Biochemist: What is the target, and where does the binder sit?

Structural biologist: It is translation initiation factor IF-3. A 69-residue minibinder lays two helices along a target helix rich in lysine and phenylalanine, reaching the neighbouring strands and loops. All structures and binding effects here are inferred by computation, not measured.

Biochemist: The target sequence is: MPLGDCNISTPDNKQNRKNQEIRVPRVRVIGSDGEMVGVLSRDEALAKAEEEGLDLVEIQPQADPPVCKIMDFGKFKFEQQKKANEAKKKTKQVEIKELKFRPVTDEGDYQIKLRNMRRFLEEGDKVKVNIRFRGREMSHQELGREMAARIEADLGDDIVIESRPRLEGRQMVMMIAPKKKV

The starting binder, our first baseline, is: HNGMSEEERREQITLEVASLIWQIDKLEEALDRIQRAGYQGVSVKDINKIIRTRNRLADRLVELVGILQ

Round one makes the binder substitution K26Q. What happens?

Structural biologist: Lys26 has no lasting target contact, and affinity is expected to stay level. Gln26 finds no partner either, so the baseline stands.

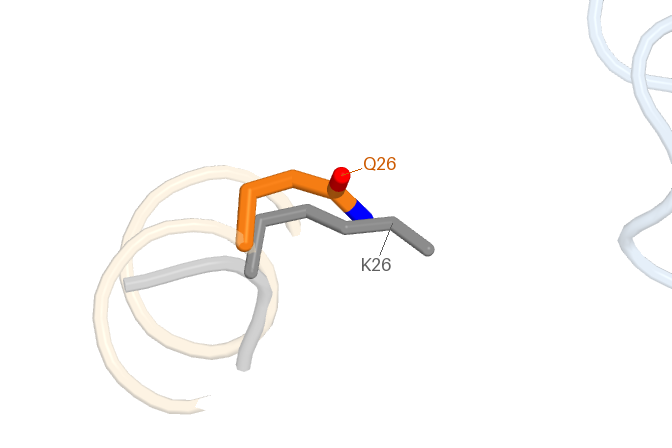
K26Q, with no target residue near enough to draw; close-ups show old side chains gray, new ones orange and target residues blue. Here and below, any dashes link polar atoms that lie close in one sampled model; the text follows the consensus of the predictions, so the two can differ.

Biochemist: What about W22F with G38E?

Structural biologist: Trp22, in the first helix, rests against target Ile59 and Gln60; the backbone of loop residue Gly38 hydrogen-bonds to target Ser163. Predicted binding is unchanged, so neither is kept. Phe22 meets target Ile30 and Ile59, suggesting either ring serves, while Glu38 bonds through its backbone to target Ser163 and Arg166.

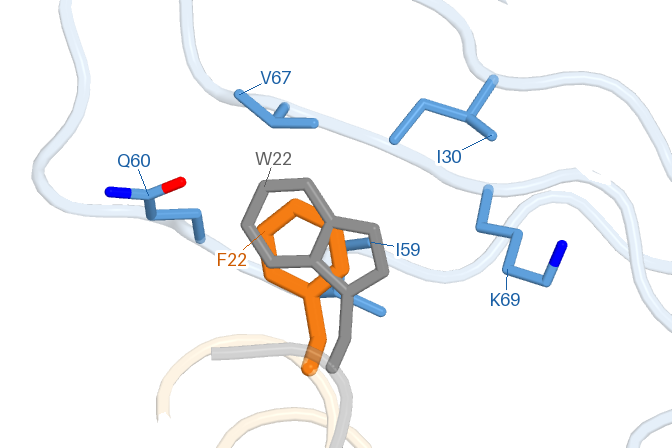
W22F beside target Ile30, Ile59 and Gln60.

Biochemist: And T14N with E16S?

Structural biologist: Thr14 touches target Phe73, Phe76 and Lys77 and hydrogen-bonds to Gln80; Glu16 grazes target Asn16. The complex is predicted to be about as stable, and the baseline stays. Asn14 bonds to target Lys83 instead, perhaps an even trade, and Ser16 remains peripheral.

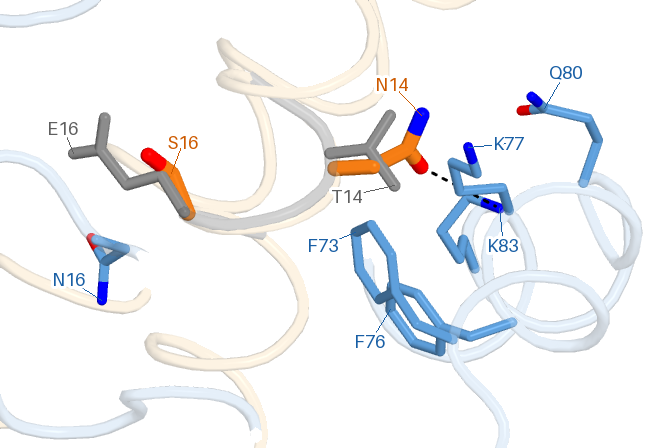
T14N and E16S near target Asn16, Phe73, Gln80 and Lys83.

Biochemist: What does R52A do?

Structural biologist: Arg52, in the second helix, forms a salt bridge with target Glu95. No real affinity change is expected, and arginine stays. Ala52 loses the contact, so that bridge probably contributes little.

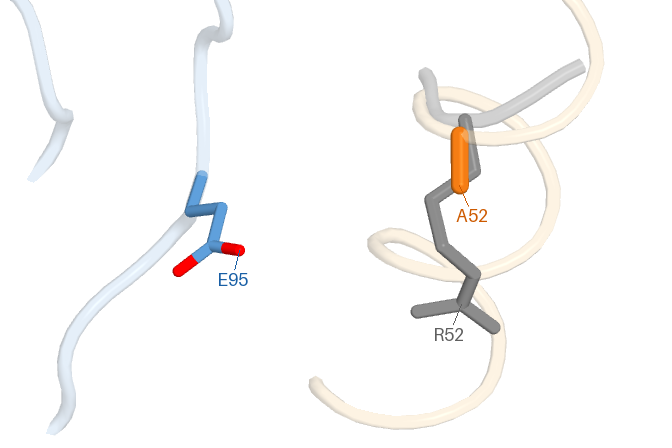
R52A opposite target Glu95.

Biochemist: How about Q23I with R54H?

Structural biologist: Gln23 brushes target Ile59 and Gln60. Arg54 bonds to the target's Thr91 backbone and touches Gln93, near the like-charged Lys90. Binding is predicted to hold steady, and neither carries forward. Ile23 loses contact, while His54 retains target Gln93; reduced repulsion may offset the lost bond.

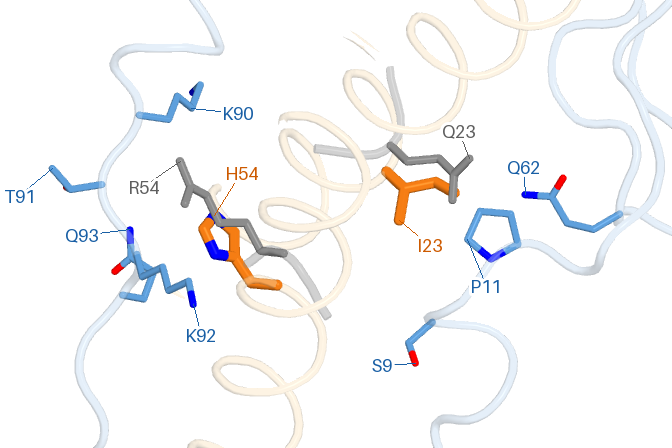
Q23I and R54H with target Gln62, Lys90, Thr91 and Gln93.

Biochemist: And T14S?

Structural biologist: Thr14 lies against target Phe73, Phe76, Lys77 and Gln80. This substitution is expected to enhance affinity and becomes the baseline. Ser14 keeps the target Lys77 contact and Gln80 hydrogen bond, while binder Gln69 gains a bond to target Gln81. Shedding a methyl while keeping the hydroxyl may let the helices settle together.

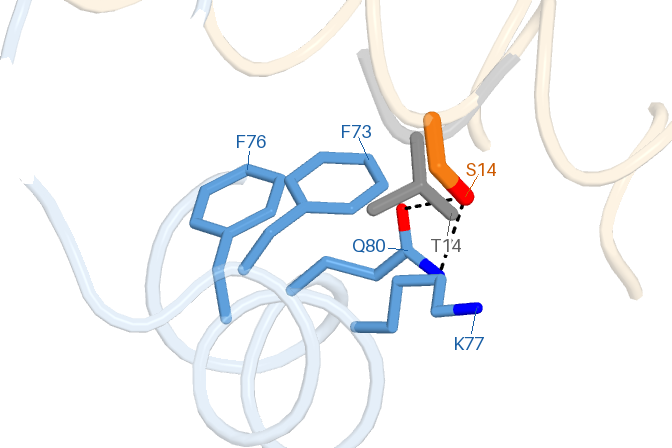
T14S against target Phe73, Phe76, Lys77 and Gln80.

Biochemist: What does W22F do alone?

Structural biologist: Trp22 now touches target Ile59. Predicted stability hardly moves, so tryptophan remains. Phe22 reaches target Ile30, Ile59 and Gln60, apparently covering this largely hydrophobic patch equally well.

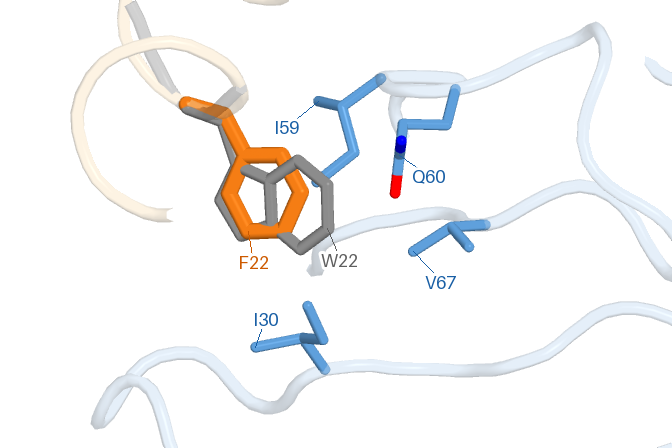
W22F among target Ile30, Ile59, Gln60 and Val67.

Biochemist: Round eight pairs V17S with D32E. What follows?

Structural biologist: In the first helix, Val17 leans on target Phe76, and Asp32 has no steady partner. The pair is predicted to improve binding, and both join the baseline. Ser17 still meets that ring, Glu32 stays free, and binder Arg54 gains hydrogen bonds to target Thr91 and the Ala87 backbone. The binder may seat differently, but neither substitution can be credited alone.

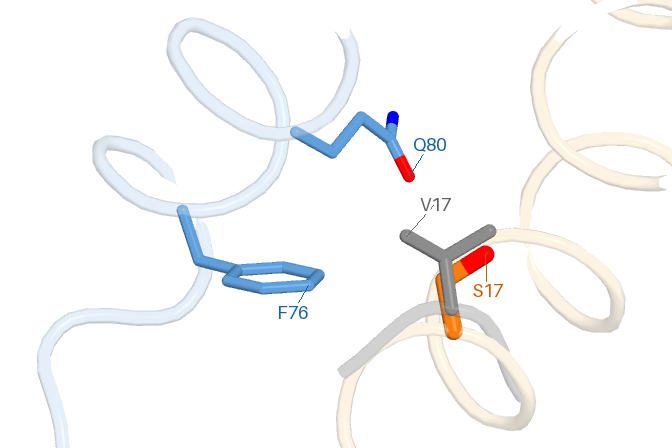
V17S beside target Phe76 and Gln80.

Biochemist: What about S19M with V65L?

Structural biologist: Ser19 hydrogen-bonds to the target's Ile59 backbone; Val65, in the second helix, nestles against target Gln80, Gln81 and Ala84. Together they are predicted to destabilize the complex severely and are dropped. Met19 touches target Asn16, Ile59 and Phe76 without that bond, Leu65 loses contact, and the binder shifts. Either larger side chain may be too bulky.

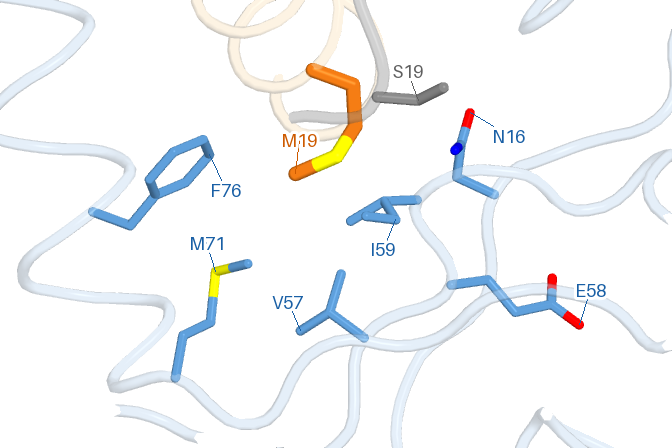
S19M near target Asn16, Ile59 and Phe76.

Biochemist: And S14E?

Structural biologist: Ser14 touches target Phe73 and Lys77 and bonds to Gln80. Glutamate is expected to reduce affinity sharply, so serine stays. Glu14 loses the hydrogen bond, and binder Glu11 loses target Phe73 and its Lys77 salt bridge. A nearby lysine might seem to invite an acid, but this longer, charged side chain probably disturbs the existing pairing.

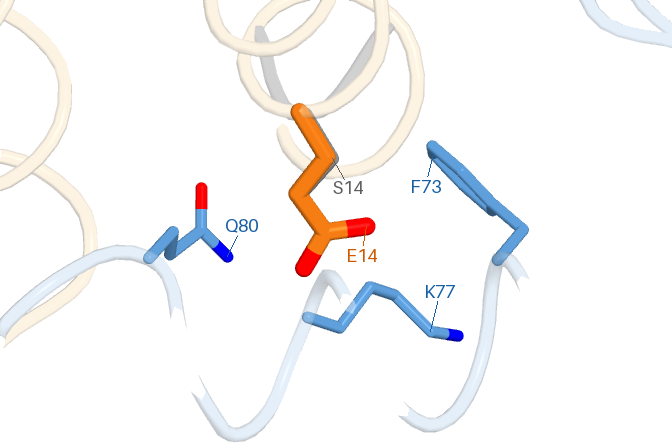
S14E with target Phe73, Lys77 and Gln80.

Biochemist: How do Q12N and L15R fare?

Structural biologist: Gln12 touches target Gln15, while Leu15 sits among target Asn16, Lys18 and Phe73. This round is predicted to impair binding greatly and is discarded. Asn12 loses contact. Arg15 gains a salt bridge to target Glu21 and a bond to the Asn16 backbone, but approaches positive Lys18. Repulsion may outweigh those gains, though the shortened Asn12 could also matter.

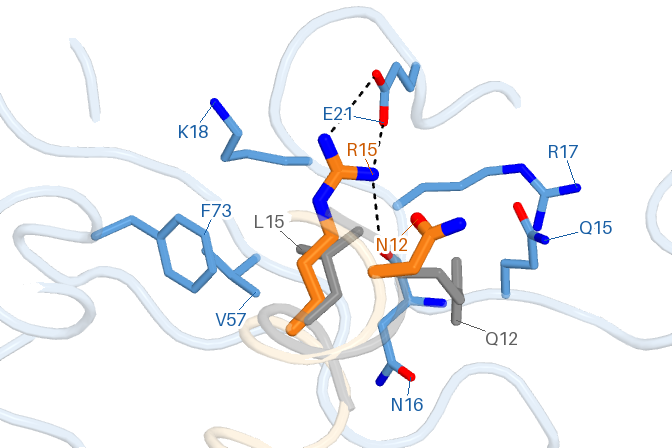
Q12N and L15R near target Gln15, Lys18, Glu21 and Phe73.

Biochemist: What does G38D do?

Structural biologist: Gly38 now only skims target Ser163. Expected affinity is much the same, leaving the baseline intact. Asp38 bonds to target Ser163 and forms a salt bridge with Arg166, contacts that may merely repay the cost of displacing water.

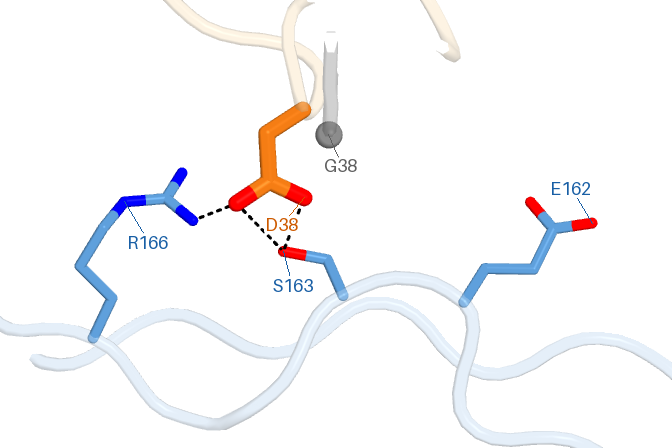
G38D beside target Glu162, Ser163 and Arg166.

Biochemist: And I51R?

Structural biologist: Ile51, in the second helix, contacts target Val94. Arginine is predicted to stabilize the complex and enters the baseline. Arg51 lies near the like-charged target Lys126, which does not explain the result. New backbone bonds from binder Ala37 and Tyr39 to target Arg166 and Lys128, respectively, suggest an indirect effect.

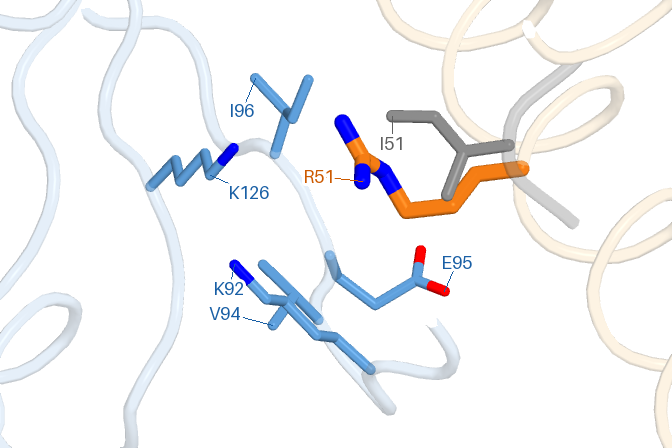
I51R near target Val94, Glu95 and Lys126.

Biochemist: What about M4L with W22F?

Structural biologist: Met4, near the binder's amino terminus, grazes target Gln15; Trp22 covers target Ile30, Ile59 and Gln60. Predicted binding is similar, and neither is adopted. Leu4 has no lasting contact, and Phe22 keeps the same partners, again suggesting interchangeable rings.

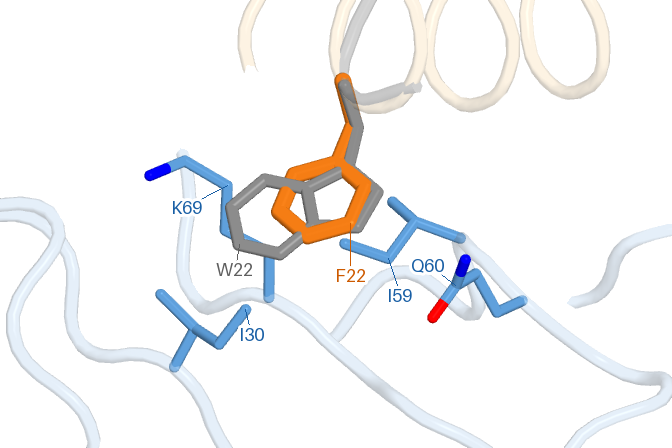
W22F with target Ile30, Ile59, Gln60 and Lys69.

Biochemist: And I47V with N55R?

Structural biologist: In the second helix, Ile47 touches target Ile96, while Asn55 meets target Thr91 and bonds to the Lys92 backbone. The pair is expected to reduce affinity, so the baseline holds. Val47 keeps its partner, but Arg55 retains only target Thr91, and the backbone bonds from binder Ala37 and Tyr39 disappear. Those lost bonds may be responsible, though the substitutions cannot be separated.

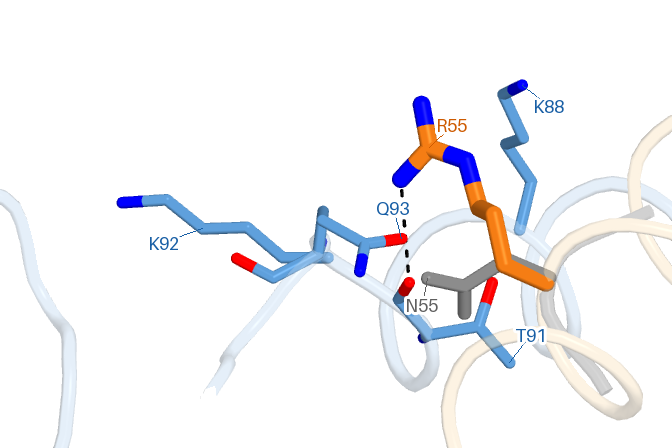
N55R beside target Lys88, Thr91 and Lys92.

Biochemist: Which design is best overall?

Structural biologist: The one carrying T14S, V17S, D32E and I51R, which together are predicted to improve binding greatly over the start, with a confidently modelled interface.

Its sequence is: HNGMSEEERREQISLESASLIWQIDKLEEALERIQRAGYQGVSVKDINKIRRTRNRLADRLVELVGILQ

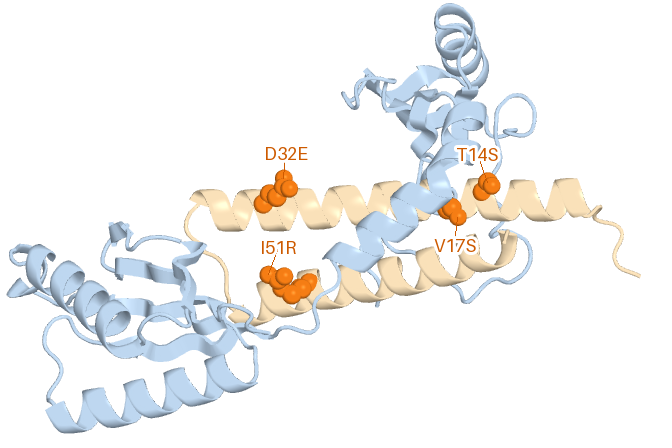
The final complex, with the target pale blue, the binder pale orange and substituted side chains as orange spheres.

Biochemist: So what does this target want from a binder?

Structural biologist: On the first helix, the predictions favor a small hydroxyl at position 14 facing target Gln80, and an aromatic ring at 22 over target Ile59. The favored design also keeps acidic Glu11 between target Lys18 and Lys77, hydrophobic Leu15 against target Phe73, and Ser19 bonded to the target backbone.

Further along, binder Tyr39 bonds to the target's strands, Val44 and Ile47 cover target Ile96, Asn48 and Asn55 bond to target backbone, and compact Val65 fits beside target Ala84. Arginine is favored at binder position 51, as is Ser17 paired with Glu32.

The predictions disfavor glutamate at 14 and, as pairs, bulkier residues at 19 and 65, Asn12 with Arg15, and Val47 with Arg55. They favor preserving close fit and backbone hydrogen bonds over simply adding salt bridges.